The target was a PEP-CTERM protein-sorting domain-containing protein from Massilia, or possibly one domain of it: MKSNNALPKPALLATLLLSVVMPAHAEITVFTNEASFLSAVQAAGTDRFDDLPTSELEAQLSRTAGAYGYRINAGPGDGGFFPVMNNGDVYLAPTLASDVVSFSAFSLGVFGFGGSFFATDAYGSYVSGRTIELTAMDGSGSTSYTLEGSSPTSFLGFLSTNPLTEVSLRTIGEQGNVYWATANDVVLAVPEPSAYAMFLVGAGIAACSVRRRRRVPYTSAK

The starting binder was a nanobody (VHH): QVQLQESGGGLVQAGGSLRLSCAASGSSLSYSIVGWYRQAPGKQRELLASISLGGYTDYADSVKDRFTISRDNAKNTVYLQINSLKPEDTAVYYCNSELYILGGEPIQYWGQGTQVTVSS

Structure prediction before any mutation:
């Protein structure tokens, strides 16, 4: 008489390493400090606009910043550009105050964009207390940043997890005297090597974690 | 060459309304600050209403509750709705466009005006 007693299976609690599955999406980090921006990038190239004449230019400029090529457009009015000299610097501004300045057609692998962005009057003199807006775009999204009281010595930079496709610079049309959104010292760059490593780790975590049952929002947007 | 053409003026009884139009050719009015002015005989031209590059509107105190400026970018036209008209509103009404360019004074364009006559 043989009774077949099934041995009780050990209740092995599978210790699942909970990986936070975060959705991958565009992350464009904003820098208001130039040293911090330059620490996060490498191979930075600068376009100082010193070669530009102080005369009417076409609405599309082909430019270089060190080893990088890019394009600058003024539109939709297509009024062109009128570079202005102030204190030995050449600033770039659109001829029409209503035109948006768009930076695009970046060299392959440009992830960082920065420079000095500020308001001027019709003669290239700095105007304090004015608001301008920049919007940086990559292939999957955009980030806007509003500058209030930016000066010719201020810095704004964007670093994306994807190649940048466009950055736009505009006035917001506030009440008061008309002003121009003005650029100087445009900086283009690639991520520094540890930024690449962080990008790969993020993608690896998403690829190797648990089944995609549960969408956990990525909460470290900074 | 930017040209402005006003329309919508005419004779109207006191308490009536008109809609004035300013149609532009040669440039978009969205690139300009647009103002409506009026001038009665023997008086200086006065600013009534303006619309900024960002769409911010401003009005003279004398008309603030009766007049409304608006912009239709698709038609390249700026309107002035003028309500509760009084005999004192009788004047030639002018559209002005100020195009703001770098390196110089604003370029101003004026229409020829449209007559508004308010009978008592």
């Amino acid at each position: 008489m043989k009774s077949n007693n099934a041995l009780p299976k050990p209740a092995l609690l599978a210790t699942l390493l909970l990986s936070v599955v975060m959705p991958a999406h565009a992350e464009i980090t904003v820098f208001t400090n130039e040293a911090s921006f330059l620490s996060a990038v490498q191979a930075a190239g600068t376009d100082r606009f010193d070669d530009l004449p102080t005369s009417e230019l076409e609405a599309q400029l082909s430019r270089t910043a060190g080893a990088y090529g890019y394009r600058i457009n003024a539109g939709p009015g297509d009024g062109g550009f009128f570079p202005v000299m102030n204190n030995g610097d050449v600033y770039l501004a659109p001829t029409l105050a209503s035109d948006v300045v768009s930076f695009s057609a970046f060299s392959l692998g440009v992830f960082g964009f920065g420079g000095s962005f500020f308001a001027t009057d019709a003669y290239g003199s700095y105007v304090s207390g004015r608001t301008i807006e920049l919007t940086a775009m990559d292939g999957s999204g955009s980030t806007s940043y509003t500058l209030e009281g930016s000066s010719p010595t201020s810095f704004l930079g964007f670093l994306s997890t994807n190649p940048l496709t466009e950055v736009s610079l505009r006035t917001i049309g506030e009440q008061g005297n008309v002003y121009w959104a003005t650029a100087n010292d445009v900086v283009l760059a690639v991520p520094e090597p540890s930024a690449y490593a962080m990008f790969l780790v993020g993608a690896g975590i998403a690829a190797c974690s648990v089944r995609r049952r549960r969408r956990v929002p990525y909460t470290s947007a900074k | 060459q930017v040209q402005l053409q006003e329309s919508g003026g005419g004779l109207v009884q006191a308490g009536g309304s008109l809609r004035l139009s300013c149609a532009a050719s040669g440039s978009s009015l969205s690139y300009s600050i647009v103002g409506w002015y009026r001038q009665a005989p023997g008086k200086q031209r006065e600013l009534l209403a303006s619309i900024s590059l960002g769409g911010y509107t401003d009005y003279a105190d004398s008309v603030k509750d009766r007049f409304t400026i608006s912009r239709d970018n698709a038609k390249n036209t700026v309107y002035l709705q003028i309500n509760s008209l009084k005999p004192e509103d009788t004047a030639v009404y002018y559209c002005n466009s100020e195009l703001y360019i770098l390196g110089g004074e604003p370029i101003q364009y004026w229409g020829q005006g449209t007559q508004v006559t308010v009978s008592s």

Residues are numbered sequentially along each chain, not by an antibody scheme. All structures and outcomes here came from a structural model, so they are plausible predictions that no experiment has checked.

The site combined target strand residues, including Phe82, Val84 and Trp180, with loops at Pro76–Gly77, Thr95–Ser98, Asp121–Gly124 and Ile172–Tyr179. The nanobody's third binding loop, CDR3, lay against the hydrophobic strand residues and made backbone hydrogen bonds to target Thr95, Ala97 and Ala122. CDR1 met target Pro76 and Gly77, while CDR2 reached Gln175 and Val178.

## Variant 1: Tyr100Ile

In CDR3, Tyr100 rested against target Val178 and Trp180 and shared a backbone hydrogen bond with Ala97. With isoleucine there, the variant ranked lower than the starting design, which remained the running best.

Ile100 kept only the Trp180 contact, and the pose shifted, moving binder Tyr31 off target Pro76 and Gly77. A short, branched side chain probably could not span the surface that the ring had covered.

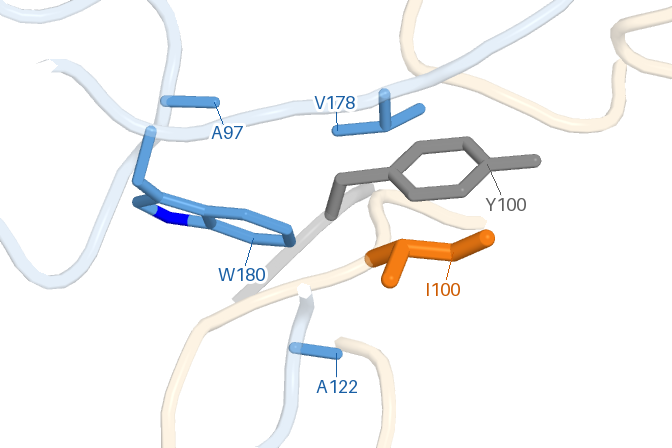
Tyr100Ile is shown near target Ala97, Val178 and Trp180, with the old side chain gray, the new one orange and target residues blue. Here and below, any dashes link polar atoms that lie close in one sampled model; only those that persist from model to model count as bonds in the text.

## Variant 2: Ser30Trp, Leu99Phe and Gly104Phe

Ser30 in CDR1 grazed target Ser98. In CDR3, Leu99 lay against target Leu96, and Gly104 skimmed Ala122 and Tyr123. Making all three aromatic put the variant far behind in the prediction.

The model could not place the binder reliably. The rings may have crowded the interface, but no single edit could be blamed.

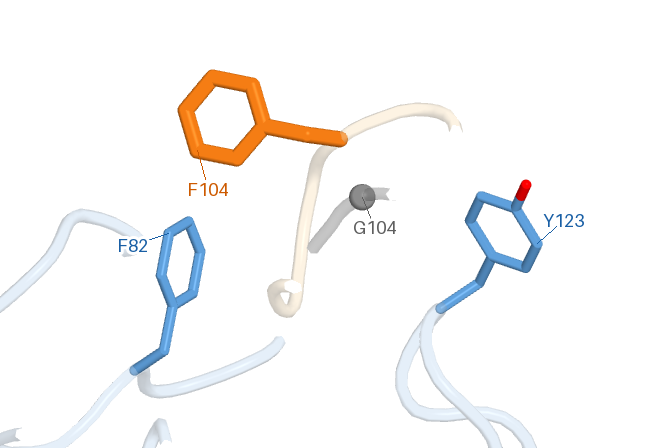
Gly104Phe is shown beside target Phe82 and Tyr123.

## Variant 3: Leu102Glu

Leu102 in CDR3 sat among target Phe82, Val84, Ala93, Thr95, Ala122 and Trp180, with a backbone hydrogen bond to Thr95. Glutamate was predicted to impair binding severely.

No dependable binding arrangement emerged. Burying a charge in this largely nonpolar pocket would likely strip away its water with little compensation.

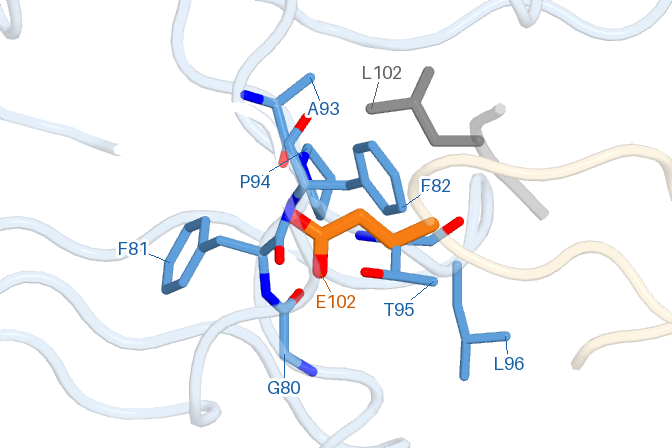
Leu102Glu is overlaid on the earlier pose, near target Phe82, Ala93 and Thr95.

## Variant 4: Tyr31Arg, Gly54Lys and Tyr56Gly

Tyr31 in CDR1 leaned on target Pro76 and Gly77 and hydrogen-bonded to their backbone. In CDR2, Gly54 brushed target Gly173 and Tyr56 met Gln175. The variant ranked far lower than the running best.

Its position on the target was uncertain. Losing two aromatic surfaces, adding two positive charges, or both could have been responsible.

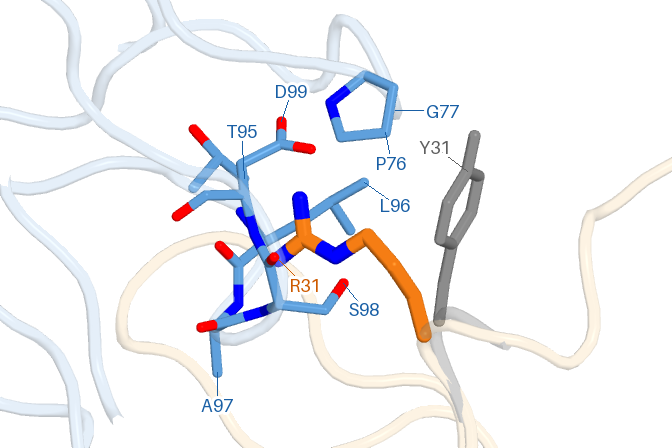
Tyr31Arg is superimposed on the earlier pose, beside target Pro76, Gly77 and Ser98.

## Variant 5: Asp58Gly, Tyr100Ser and Leu102Gln

Asp58 in CDR2 had no consistent partner, whereas Tyr100 covered target Val178 and Trp180, and Leu102 filled the pocket beside Phe82. This combination came out behind in the prediction.

The model settled on no trustworthy pose. Making two hydrophobic CDR3 contacts polar was a plausible cause, although the edits were not tested separately.

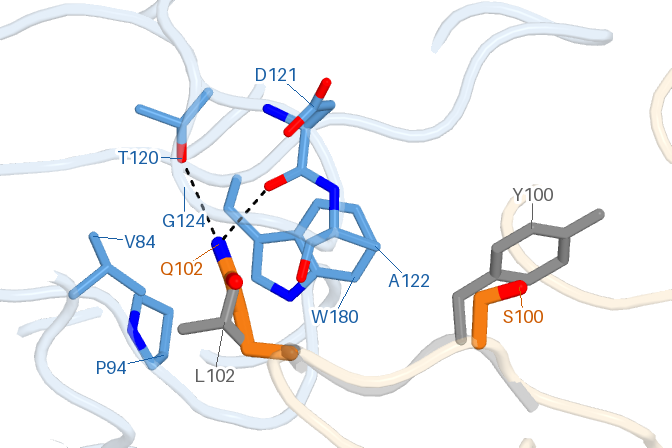
Leu102Gln and Tyr100Ser appear with target Val84, Ala122 and Trp180.

## Variant 6: Tyr100Leu

Leucine replaced the binder ring that lay on target Val178 and Trp180. The variant ranked far lower.

It could not be docked with confidence. Together with the isoleucine result, this suggested that hydrophobicity alone was insufficient at position 100 and that a flat ring mattered.

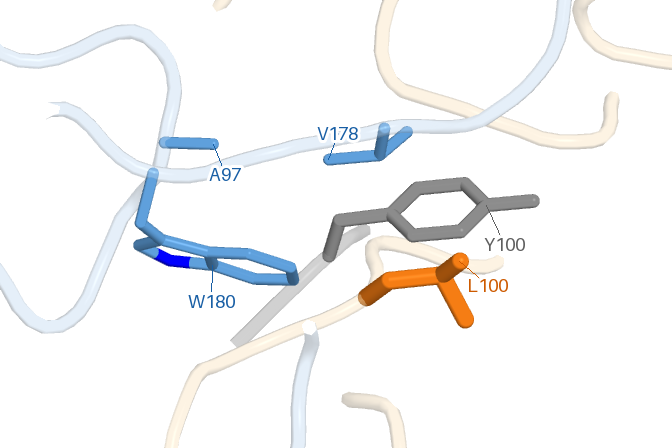
Tyr100Leu is shown with target Ala97, Val178 and Trp180.

## Variant 7: Tyr56Asn, Gly103Ala and Glu105Leu

Binder Tyr56 touched target Gln175. In CDR3, Gly103 shared a backbone hydrogen bond with target Ala122, and Glu105 hydrogen-bonded to Tyr123. Together, the edits were predicted to impair binding.

Asn56 now met target Glu174, and Ala103 kept the backbone bond while reaching Phe82, but Leu105 found no stable partner. Losing the ring at 56 or the hydrogen bond at 105 may have outweighed the added contact.

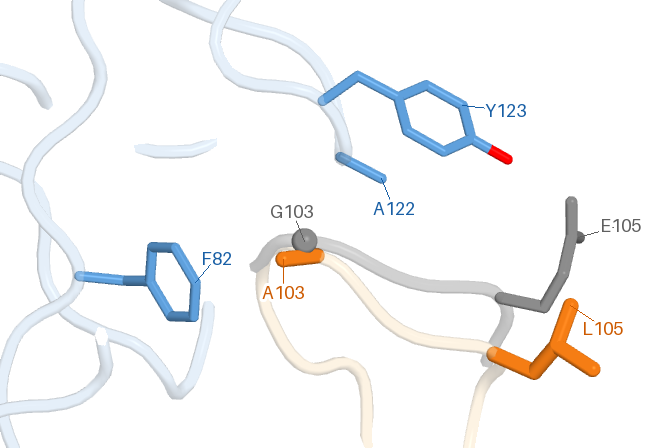
Gly103Ala and Glu105Leu are shown near target Phe82, Ala122 and Tyr123.

## Variant 8: Gly104Ile

Binder Gly104 made only glancing contact with target Ala122 and Tyr123. Isoleucine left the variant far behind in the prediction.

There was no reliable pose to explain why. Isoleucine branches right next to the backbone, so it may have prevented a loop shape that glycine allowed.

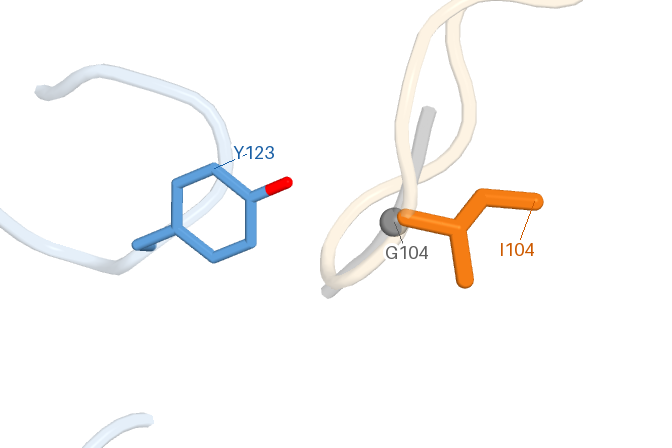
Gly104Ile is shown beside target Tyr123.

## Variant 9: Tyr31Phe, Asp58Trp and Tyr100Gly

Binder Tyr31 engaged target Pro76 and Gly77, Asp58 had no lasting contact, and Tyr100 lay over Val178 and Trp180. The variant ranked far lower than the running best, still the starting design.

Its placement was unresolved. Removing the ring at 100 was a likely contributor, given the single edits there, but the other two could also have mattered.

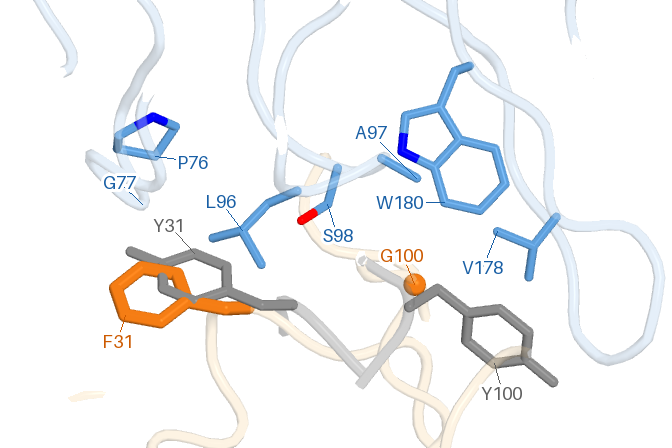
Tyr100Gly and Tyr31Phe appear with target Pro76, Gly77, Val178 and Trp180.

## Variant 10: Tyr31Leu, Gly103Phe and Gly104Met

Binder Tyr31 hydrogen-bonded to target Pro76 and Gly77, Gly103 bonded to the Ala122 backbone, and Gly104 grazed Ala122 and Tyr123. This variant came out ahead in the prediction and became the running best, carrying all three edits forward.

Leu31 still touched target Pro76 and Gly77, and added packing and a backbone hydrogen bond with Ser98. Phe103 kept the Ala122 bond and spread over Phe82, Val84 and Tyr123, while Met104 had no steady partner. Nearby, binder Ile101 moved from target Thr95 to Leu96, and binder Leu102 and Leu53 lost touch with Val84 and Val178, respectively.

Fuller coverage of the hydrophobic patch and the new Ser98 bond could each have helped. Position 104 evidently did not require glycine in this setting, perhaps because methionine is flexible and unbranched.

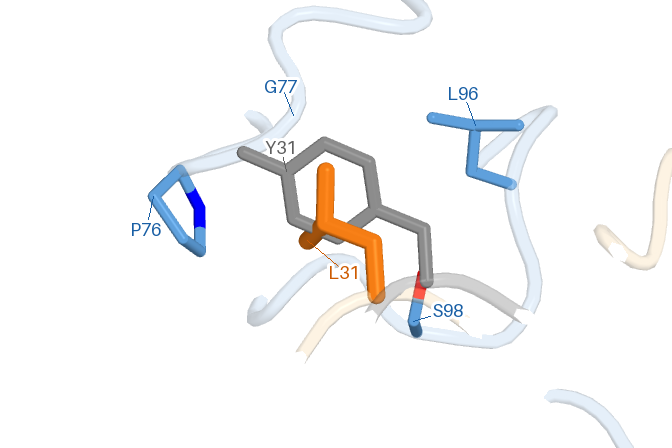
Tyr31Leu is shown with target Pro76, Gly77, Leu96 and Ser98.

## Variant 11: Leu102Val

In the new running best, Leu102 touched target Phe82, Thr95, Ala122 and Trp180. Shortening it to valine was predicted to impair binding, so leucine stayed.

Val102 kept the same partners and the Thr95 backbone bond, though binder Tyr56 lost a contact with target Glu174. The local contacts did not explain the result; valine may simply have filled the pocket less snugly.

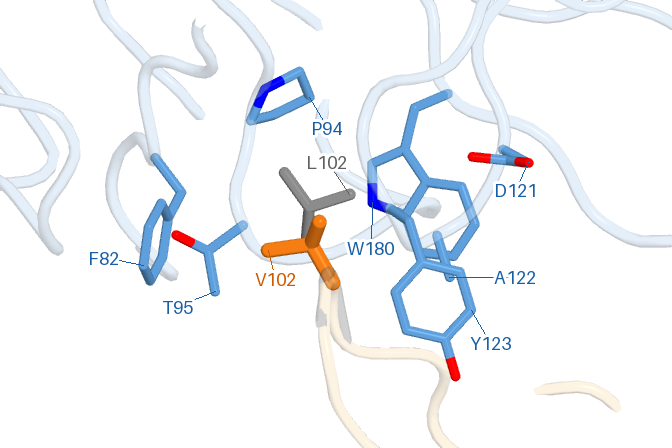
Leu102Val is shown among target Phe82, Thr95, Ala122 and Trp180.

## Variant 12: Leu53Tyr

Leu53 in CDR2 now rested on target Ser98. The tyrosine variant ranked higher and became the running best.

Tyr53 reached target Ala97, Ser98, Ile172 and Gly173. Binder Ser52 gained a hydrogen bond to the Ile172 backbone and binder Ile33 met Gln175, while Leu31 lost its packing on target Ser98 and Tyr56 left Gly173. The longer aromatic side chain probably helped by bridging two target loops.

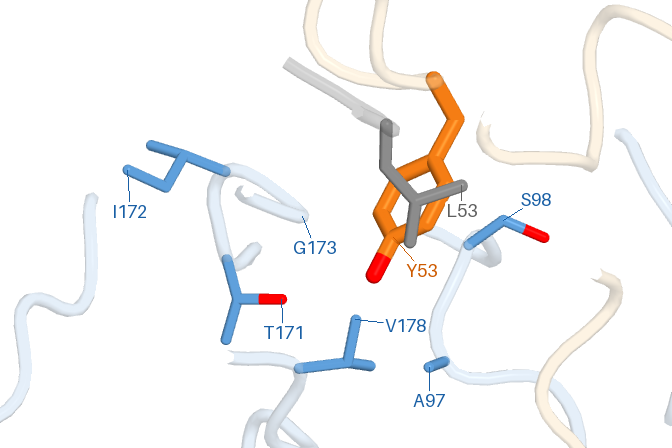
Leu53Tyr is shown with target Ala97, Ser98, Ile172 and Gly173.

## Variant 13: Gly54Asn, Tyr56Trp and Tyr100Phe

Binder Gly54 scarcely reached target Ile172, Tyr56 leaned on that same residue, and Tyr100 still covered Val178 and Trp180. The edits were predicted to improve binding, and all three were kept.

Asn54 packed against target Ile172 and hydrogen-bonded to its backbone and to Thr171. Trp56 bonded to the backbone of Ile172 and Gly173 and lay along Gly173–Gln175. Phe100 preserved the tyrosine's contacts, suggesting that the hydroxyl was dispensable. Binder Ile33 and Ser52 lost their recent contacts, while Leu31 packed on target Ser98 again.

The gain plausibly came from CDR2 satisfying the target loop's exposed polar groups, though no edit was isolated.

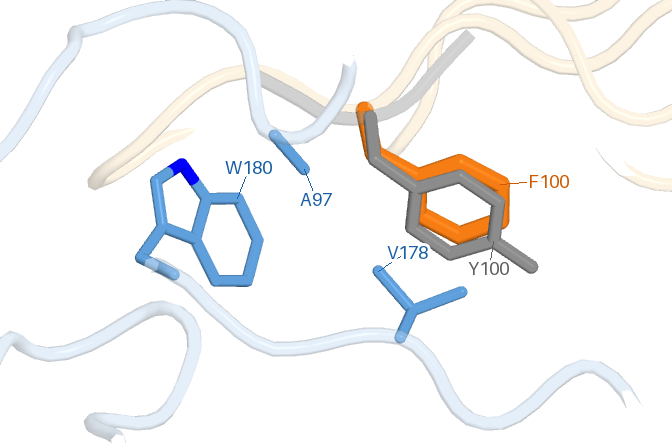
Tyr100Phe is shown against target Ala97, Val178 and Trp180.

## Variant 14: Asn54Met, Trp56His and Ile101Asp

Binder Asn54 and Trp56 held the target's Thr171–Gln175 stretch, and Ile101 rested on Leu96. Replacing them left the variant far behind in the prediction, and the running best stood.

The model gave no convincing complex. Methionine lacks asparagine's hydrogen-bonding amide, histidine is smaller than tryptophan, and aspartate would put a charge beside a leucine, so any of the three could have contributed.

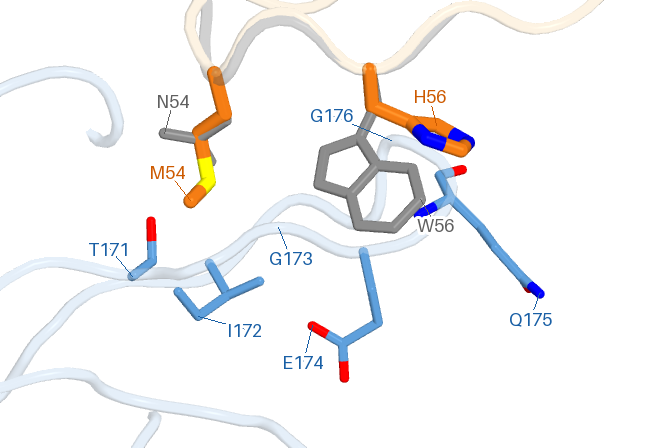
Asn54Met and Trp56His are overlaid on the earlier pose, along target Thr171–Gly176.

## The overall best and what the predictions favored

Variant 13 was the overall best and ranked far higher than the start, with a confidently predicted interface. It carried Tyr31Leu, Leu53Tyr, Gly54Asn, Tyr56Trp, Tyr100Phe, Gly103Phe and Gly104Met.

Its sequence was: QVQLQESGGGLVQAGGSLRLSCAASGSSLSLSIVGWYRQAPGKQRELLASISYNGWTDYADSVKDRFTISRDNAKNTVYLQINSLKPEDTAVYYCNSELFILFMEPIQYWGQGTQVTVSS

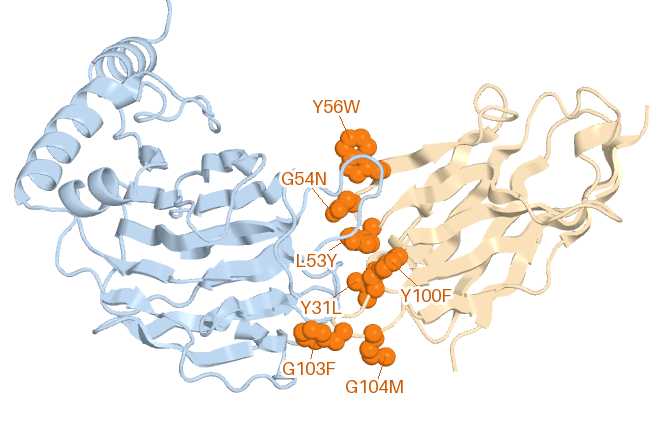
The final complex is shown with the target pale blue, the binder pale orange and the side chains that differ from the start as orange spheres.

The predictions favored a hydrophobic CDR3 held by backbone hydrogen bonds to target Thr95, Ala97 and Ala122. That meant an aromatic ring at binder position 100 over Val178 and Trp180, leucine at 102 between Phe82 and Trp180, and nonpolar residues at 99 and 101 against Leu96. In CDR2, tyrosine at 53 was preferred to leucine beside target Ala97 and Ser98.

Other features were favored as parts of combinations: phenylalanine at 103 over target Phe82, Val84 and Tyr123, leucine at 31 beside Gly77 and Ser98, and hydrogen-bonding asparagine and tryptophan at 54 and 56 along Thr171–Gln175.

The predictions argued against removing the ring at 100, putting a charged or shorter side chain at 102, and placing isoleucine at 104. Less directly, they also discouraged adding charge at 101 or shrinking the aromatic side chain at 56.